The target was a nucleotidyltransferase family protein from Clostridium, and the sequence used may represent just one domain of it.

Target sequence: MKTGAVVVAAGMSSRMNDFKPMMKNGSITIINRVITTLKQAGVDIVVVITGFQSKMLEKHLSKENIICLYNENYETTEMLDSAKIGLQYLMNKCDKILFTPADIPLFSVHTVKNF

The site combined a helix bearing Ser54, Lys55, Glu58, Lys59 and Ser62, a loop from Lys63 to Ile66, and a largely hydrophobic strand from Ile67 to Tyr70. Target residues Glu72, Tyr89 and Lys93 completed the surface. The binder was a nanobody, a single antibody domain with three binding loops, CDR1, CDR2 and CDR3.

Starting nanobody: QVQLQESGGGLVQAGGSLRLSCAASGGDVRYLTMAWFRQAPGKAREFAAGINTPDGNTDYEDSVKGRFTISRDNAKNTMYLQMNSLKPEDTAVYYCAAGHRIPANGFNKPEDYDYWGKGTQVTVSS

Computed backbone of the complex, before any changes:
Amino acid sequence: MKTGAVVVAAGMSSRMNDFKPMMKNGSITIINRVITTLKQAGVDIVVVITGFQSKMLEKHLSKENIICLYNENYETTEMLDSAKIGLQYLMNKCDKILFTPADIPLFSVHTVKNF
Amino acid sequence: QVQLQESGGGLVQAGGSLRLSCAASGGDVRYLTMAWFRQAPGKAREFAAGINTPDGNTDYEDSVKGRFTISRDNAKNTMYLQMNSLKPEDTAVYYCAAGHRIPANGFNKPEDYDYWGKGTQVTVSS
């Protein structure tokens, strides 16, 4: 059984200087913590959906051994539309697919495993 | 910083074959979308072939489909373009490109690629 996760990071922040997935929580960014938690819980494939400031985020994640998918329509689409991009990519590669926004800090490894 | 170095270009007779190589450093080809673009004299740079990570999904420009094969050797951190049945119209400088995203709408958009090689010349004589 393979488990995939779609991490949605395509939305614009409420302010131009604040991009929540890139905000630090201690020594690492919020999105790094989300990815780490998913990997520690045994998720096999992590896909990040980018949009706003996509090039910056994609470079930030370049060492994480994850997959980035760009939603070029991020300014005119909703979070569900970004999730569909990730689902379409993973649906024939995984038996279980988890979905999470990139800007919700920490859920426990235990919570992910019980999904 | 990802750096790309092409090799394998040269002069070949029509109907012949060449294999281009693109060695990557500073990044892992398993997590890069990669492509070959080409530019004939006096023309705009155009897409030839692309390969996604990690599935290895590929796409080709129609004029090379069936003749060119893009591939990747993860152990050598290198992408290849096998070019068979070469024609004089394949004469161009071939550029290796790499990016951190899987393109949403095909591989043919230069803006999806963050890193570019210097190019290697392929000349196909009649």

Nothing here was measured: the structures were predicted, and every statement about binding was inferred from them. Residues are numbered sequentially along each chain, not by an antibody scheme. Each mutant carried one change to the nanobody and was compared with the template, the best design up to that point.

## Tyr113→Gly

Predicted affinity was far lower with Tyr113→Gly in CDR3. The tyrosine had only grazed target Lys55, yet without it the nanobody could not be placed reliably on the target. So faint a contact did not explain the loss. The ring may have supported the shape of CDR3, whereas glycine has no side chain and loosens the backbone.

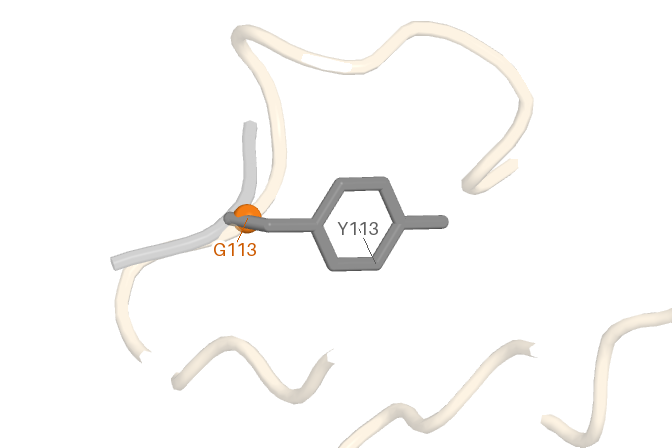
Tyr113→Gly is shown with the old side chain in gray and the new residue in orange; target residues, blue in close-ups, were too distant to be drawn here. Throughout, dashed lines are the polar contacts of just the one model drawn; only those that persist from model to model count as bonds in the text.

## Arg101→Phe

Arg101→Phe, also in CDR3, was predicted to destabilize the complex greatly. Despite lying near the positive charge of target Lys55, the arginine had made a salt bridge to target Glu58, hydrogen-bonded to Ser54 and rested against Glu58 and Tyr70. Phenylalanine offered bulk but neither charge nor a side-chain hydrogen bond, which probably explained why no dependable binding arrangement emerged.

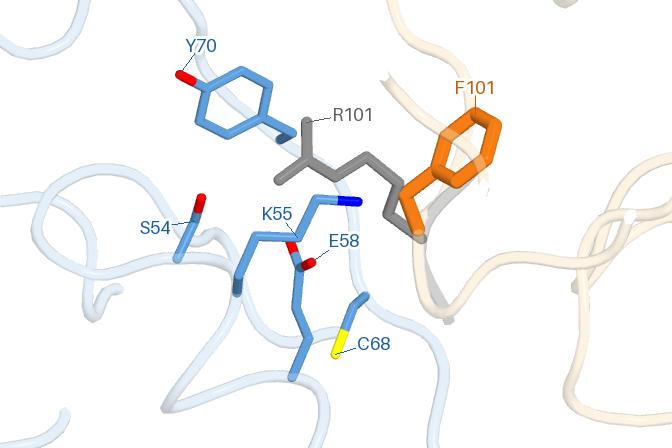
Arg101→Phe is laid onto the template's pose, beside target Ser54, Lys55, Glu58, Cys68 and Tyr70.

## Asp112→Thr

The CDR3 mutant Asp112→Thr scored below the template. The aspartate had made only marginal contact with target Lys55, and the mutant's position on the target was uncertain. Removing a negative charge near that lysine may have mattered, though the contacts alone did not settle the cause.

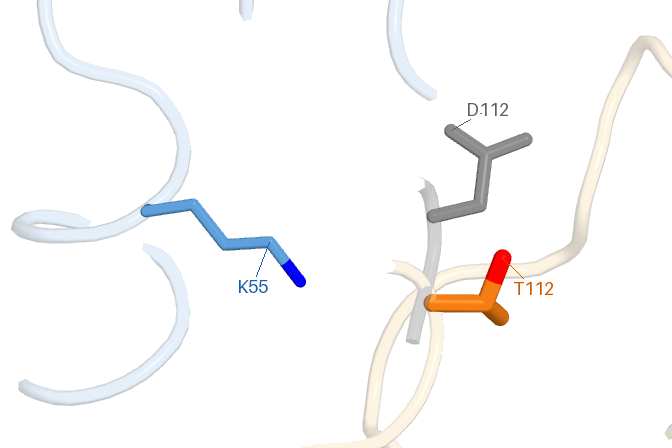
Asp112→Thr is shown with target Lys55.

## Tyr31→Glu

In CDR1, Tyr31→Glu was computed to be highly unfavorable. The tyrosine had lain against Asn65 and Ile66 in the target's loop, while the glutamate mutant gave no trustworthy model of the complex. A charged group that prefers water was probably a poor substitute for a broad ring on that surface.

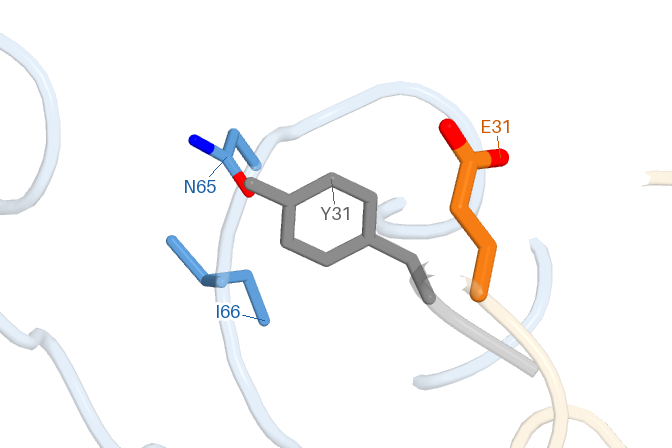
Tyr31→Glu appears next to target Asn65 and Ile66.

## Asp55→Leu

With Asp55→Leu in CDR2, the nanobody was less likely to bind, by the model. The aspartate had leaned on target Tyr89 and formed a salt bridge with target Lys93. Leucine has a similar branched shape but no charge, so the loss of that ion pair plausibly contributed to the mutant's uncertain placement.

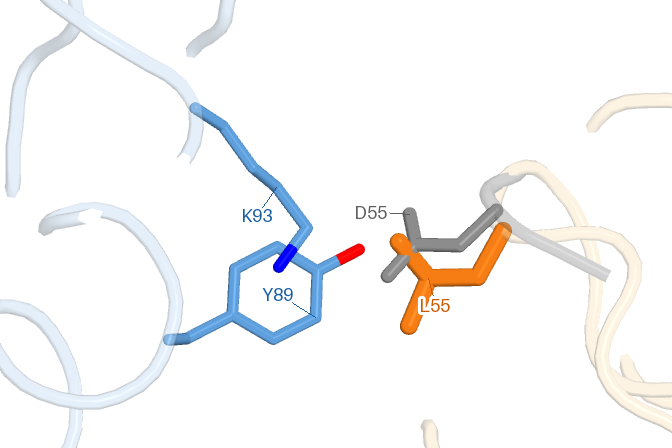
Asp55→Leu is shown with target Tyr89 and Lys93.

## Arg101→Glu

The CDR3 charge reversal Arg101→Glu scored far below the template. Arginine had paired with target Glu58 and contacted target Ser54 and Tyr70, but no clear interface was predicted with glutamate. Although an acid might have suited nearby target Lys55, the result suggested that complementing Glu58 mattered more.

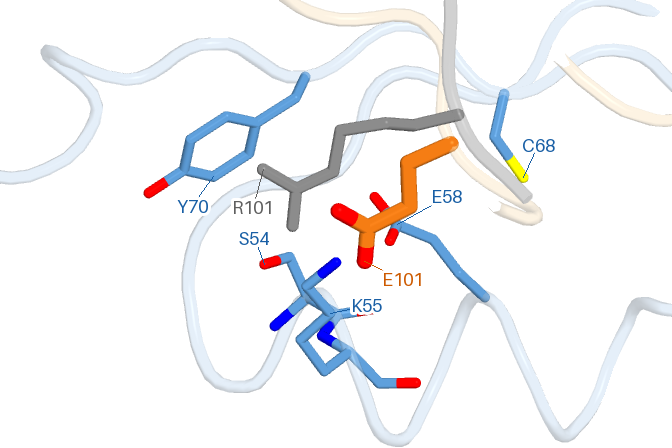
Arg101→Glu is overlaid on the template's pose, with target Ser54, Lys55, Glu58, Cys68 and Tyr70.

## His100→Leu

Predicted affinity was higher with His100→Leu in CDR3. Histidine had sat against target Glu58 and Ser62, and leucine kept both contacts while also reaching target Leu61. A nonpolar side chain may have fitted better here because even polar helix residues present carbon atoms to pack against. This mutant became the template.

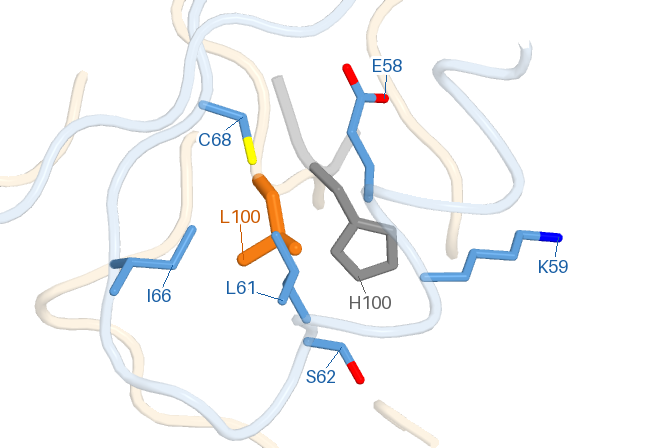
His100→Leu is shown among target Glu58, Lys59, Leu61, Ser62, Ile66 and Cys68.

## Tyr113→Asp

Tyr113→Asp in CDR3 was computed to be unfavorable. Where tyrosine had merely brushed target Lys55, aspartate pressed against it and formed a salt bridge. Binder Glu111 also gained a salt bridge to that lysine but lost its backbone hydrogen bond to it, and binder Asp114 lost its packing against target Lys59. The new ion pairs apparently did not repay these losses, or the removal of a ring that may have braced the loop.

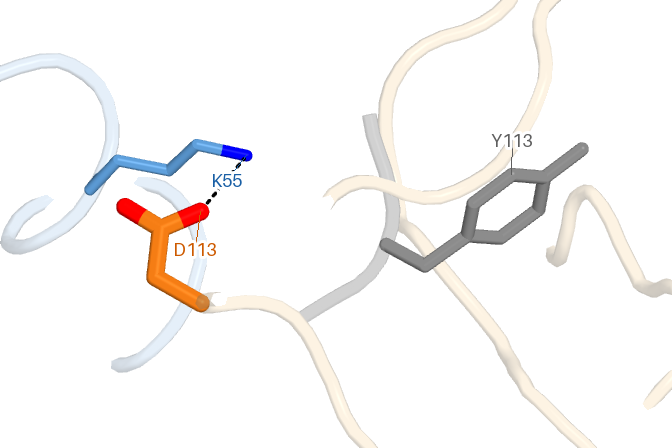
Asp113 of the Tyr113→Asp mutant is shown by target Lys55, with the old binder laid onto the new pose.

## Pro54→Lys

By the model, Pro54→Lys in CDR2 made binding much less likely. Proline had rested on Ile67 of the target strand, and with lysine the complex was no longer well defined. The change put a long, charged chain at a hydrophobic contact and removed proline's restraint on the backbone. Either could have been responsible.

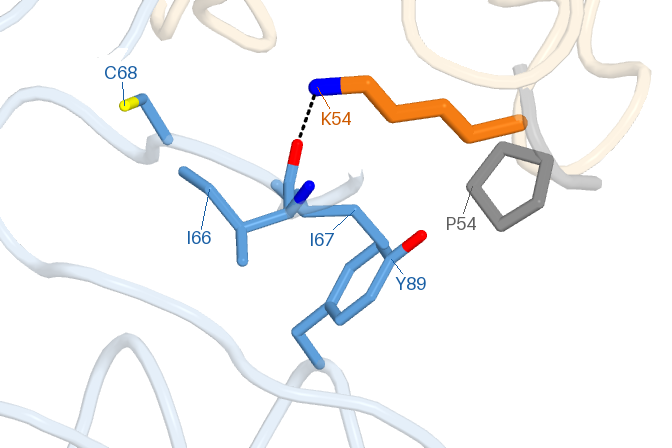
Pro54→Lys appears with target Ile66, Ile67, Cys68 and Tyr89.

## Arg101→Val

Arg101→Val in CDR3 lowered predicted affinity sharply. Short, nonpolar valine could not reproduce arginine's bonds to target Ser54 and Glu58, and the mutant had no convincing bound position. Aromatic, acidic and small aliphatic replacements had now all fared badly, pointing to a need for arginine's combination of reach, positive charge and hydrogen bonding.

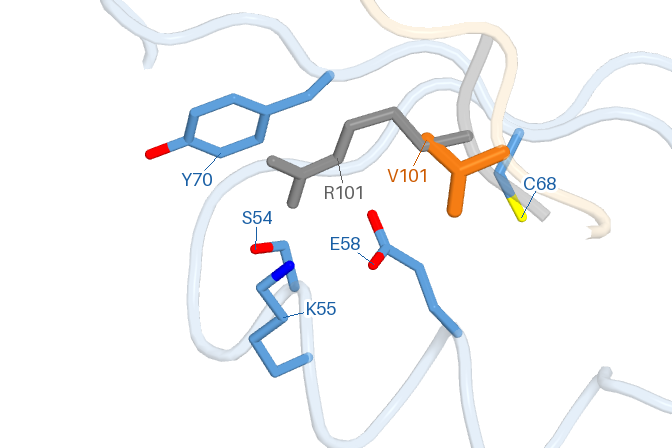
Arg101→Val is shown with target Ser54, Lys55, Glu58, Cys68 and Tyr70.

## Tyr115→Val

At the end of CDR3, Tyr115→Val was predicted to destabilize the complex. Tyrosine had lightly touched target Lys59 and Ser62, whereas valine made no consistent contact with the target. Neighboring binder Asp114 also stopped packing against Lys59. Valine was probably too short to reach the helix.

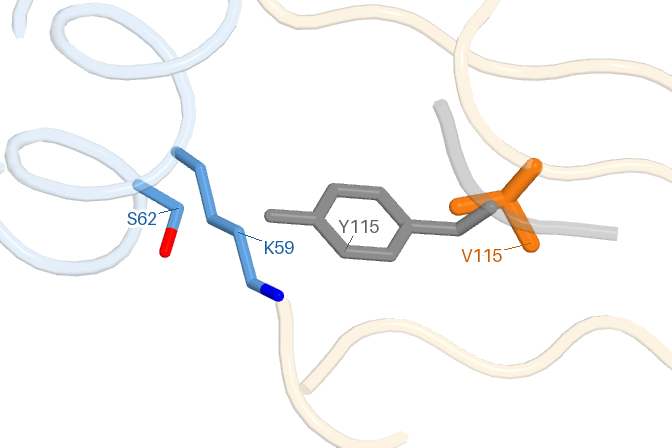
Tyr115→Val is shown near target Lys59 and Ser62.

## Asp55→Arg

The CDR2 mutant Asp55→Arg scored far below the template. In this template the aspartate only skimmed target Tyr89 and Lys93, yet replacing it left the binding mode unresolved. Arginine presumably brought both extra bulk and a repelling charge toward Lys93. Even a lightly engaged position could thus be sensitive to its surroundings.

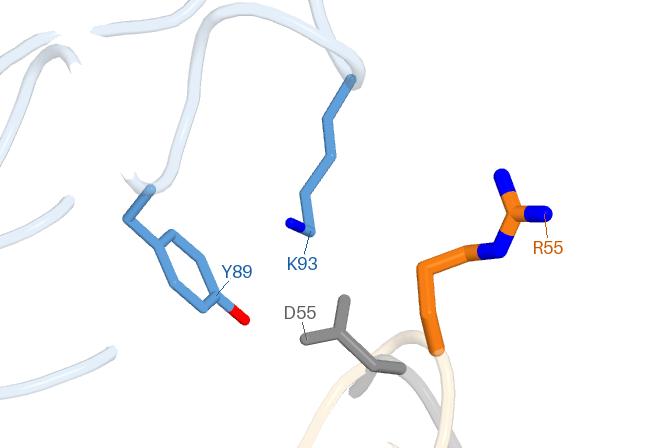
Asp55→Arg appears beside target Tyr89 and Lys93.

## Tyr115→Phe

Tyr115→Phe in CDR3 was computed to be favorable. Without the hydroxyl, the ring went from glancing contact with target Lys59 and Ser62 to packing against both, although binder Leu100 lost its contact with target Glu58. Taken with the valine result, this suggested that the ring supplied useful reach and settled more closely without its polar tip. Phe115 joined Leu100 in the template.

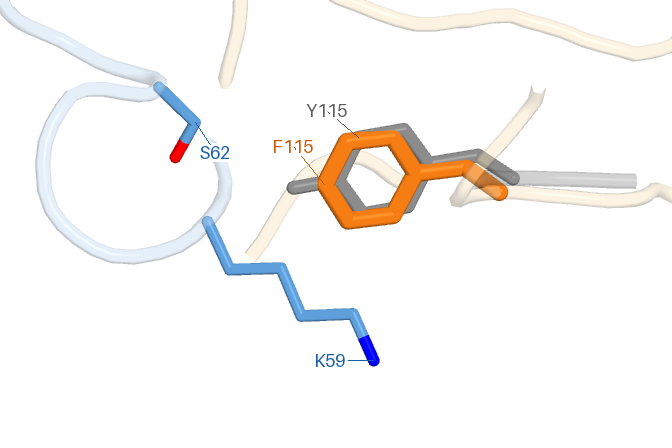
Tyr115→Phe is shown with target Lys59 and Ser62.

## Tyr113→Leu

Predicted affinity was lower with Tyr113→Leu in CDR3. Tyrosine's faint touch on target Lys55 gave way to no persistent contact, while binder Leu100 regained its packing against target Glu58. Direct contacts again explained little. That glycine, aspartate and leucine all fell short was consistent with a structural role for tyrosine within the nanobody.

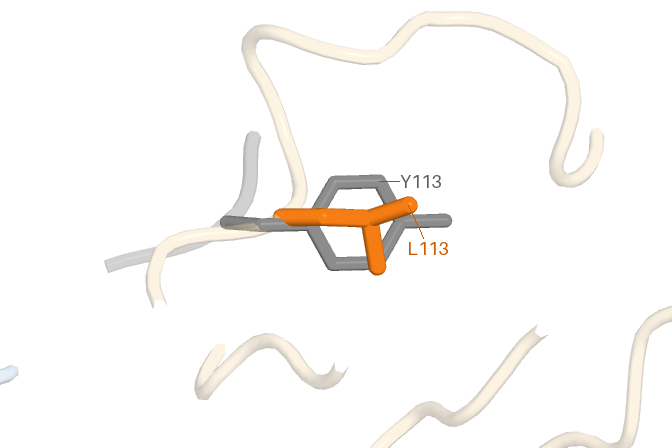
Tyr113→Leu is shown with no target residue near enough to be drawn.

## Asp28→Thr

Asp28→Thr in CDR1 was predicted to stabilize the complex greatly. Neither residue engaged the target much: aspartate had grazed target Asn65, and threonine grazed target Ser62 and Lys63. The nanobody, however, shifted on the site. Binder Arg30 gained a backbone-to-backbone hydrogen bond with target Ser62, a hydrogen bond to the backbone of target Glu64, and packing against target Asn65. In exchange, binder Tyr31 came away from target Asn65 and Ile66, and binder Leu100 from target Leu61.

The benefit therefore seemed indirect, with the neutral threonine perhaps letting CDR1 sit differently along the target's loop. Thr28 was carried forward in the template.

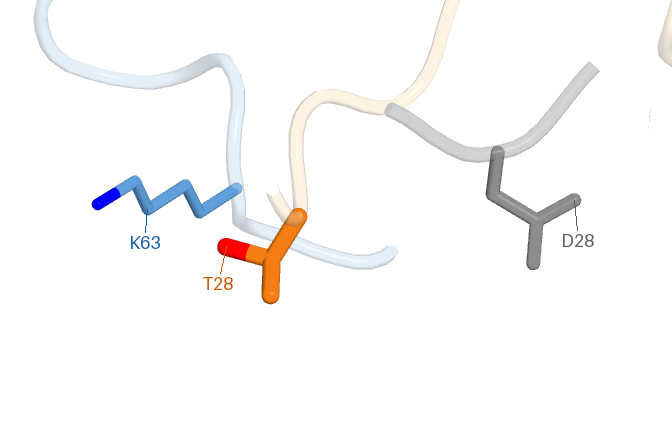
Asp28→Thr is shown near target Lys63, with the old binder laid onto the new pose.

## Asp112→Thr on the updated template

Made in this new background, the CDR3 change Asp112→Thr scored below the template. Both side chains made only slight contact with target Lys55. Elsewhere, binder Asn105 replaced binder Ala104 in packing against target Glu72, and binder Asp55 lost its packing against target Tyr89. A penalty in both backgrounds suggested that the aspartate helped through its charge or its influence on the loop.

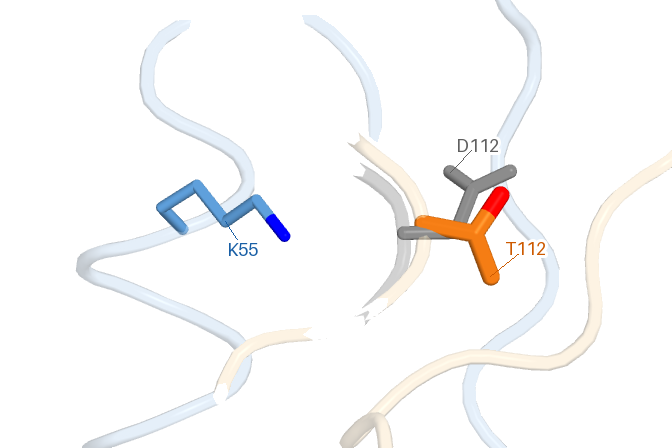
Asp112→Thr appears next to target Lys55.

## Leu32→Phe

The model made the CDR1 mutant Leu32→Phe less likely to bind. Leucine had lain against target Ile67 and Cys68, whereas phenylalanine met Ile66 and Ile67. Binder Arg30 lost its hydrogen bonds to the backbone of target Glu64 and Ile66. The larger ring preserved hydrophobic character but may have nudged CDR1 out of alignment.

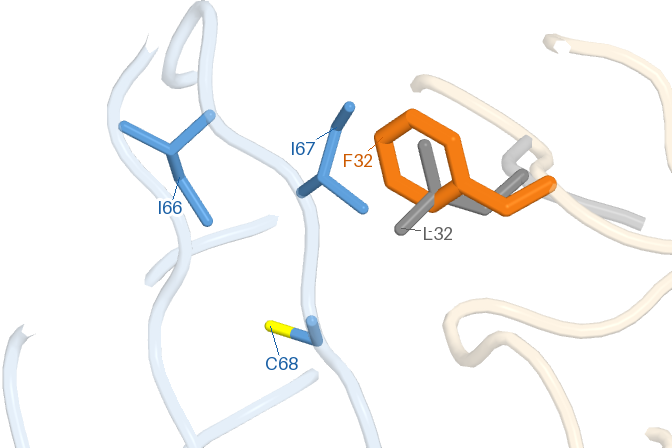
Leu32→Phe is shown with target Ile66, Ile67 and Cys68.

## Asp55→Gly

Asp55→Gly in CDR2 was computed to be strongly unfavorable. In this template the aspartate packed against and hydrogen-bonded to target Tyr89, and formed a salt bridge with target Lys93. Glycine had no side chain to do so, and the mutant could not be positioned with confidence. Together with leucine and arginine, it implied that the carboxylate itself was valuable.

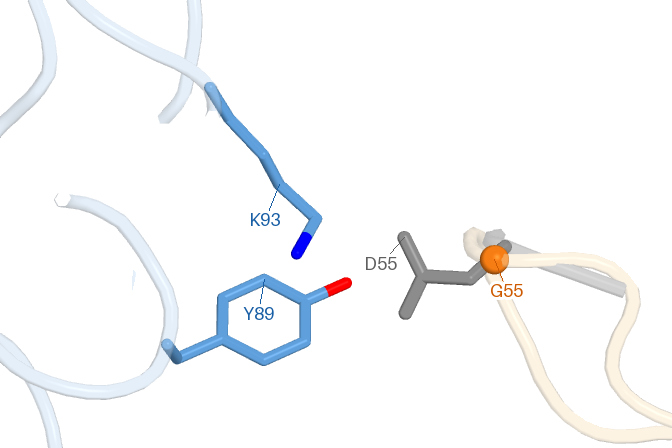
Asp55→Gly appears with target Tyr89 and Lys93.

## What the predictions favored

The best design combined Asp28→Thr, His100→Leu and Tyr115→Phe. Its predicted affinity was far higher than that of the starting nanobody, and its interface was modelled with confidence.

Final nanobody: QVQLQESGGGLVQAGGSLRLSCAASGGTVRYLTMAWFRQAPGKAREFAAGINTPDGNTDYEDSVKGRFTISRDNAKNTMYLQMNSLKPEDTAVYYCAAGLRIPANGFNKPEDYDFWGKGTQVTVSS

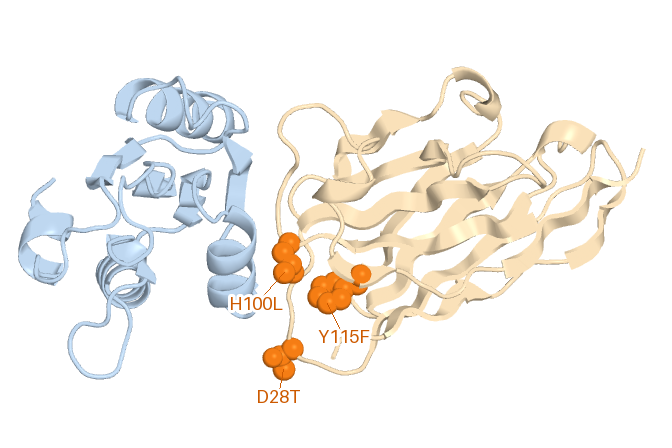
The final complex is shown with the target in pale blue, the binder in pale orange and the side chains that differ from the start as orange spheres.

The predictions favored a binder with charged anchors around a hydrophobic center. The anchors were binder Arg101, facing target Ser54, Glu58 and Tyr70, and binder Asp55, facing target Tyr89 and Lys93. Binder Leu32, Pro54 and Ile102 covered the target strand with nonpolar side chains, and Ile102 paired backbones with target Cys68. Against the target helix, leucine was preferred at binder position 100 and phenylalanine at 115. Threonine at 28 favored an arrangement in which binder Arg30 bonded to the backbone of the target's loop. Binder Ala104, Asn105 and Lys109 met target Glu72, and binder Glu111 and Asp114 met target Lys55, though these positions, like 30 and 102, were never varied.

The predictions argued against neutralizing or reversing either anchor, putting lysine at binder position 54, enlarging Leu32 to a ring, or shrinking the ring at 115 to valine. Glutamate at 31 was also disfavored in the starting design. Finally, they favored keeping binder Asp112 and Tyr113, which had little contact with the target yet lowered predicted affinity each time they were replaced.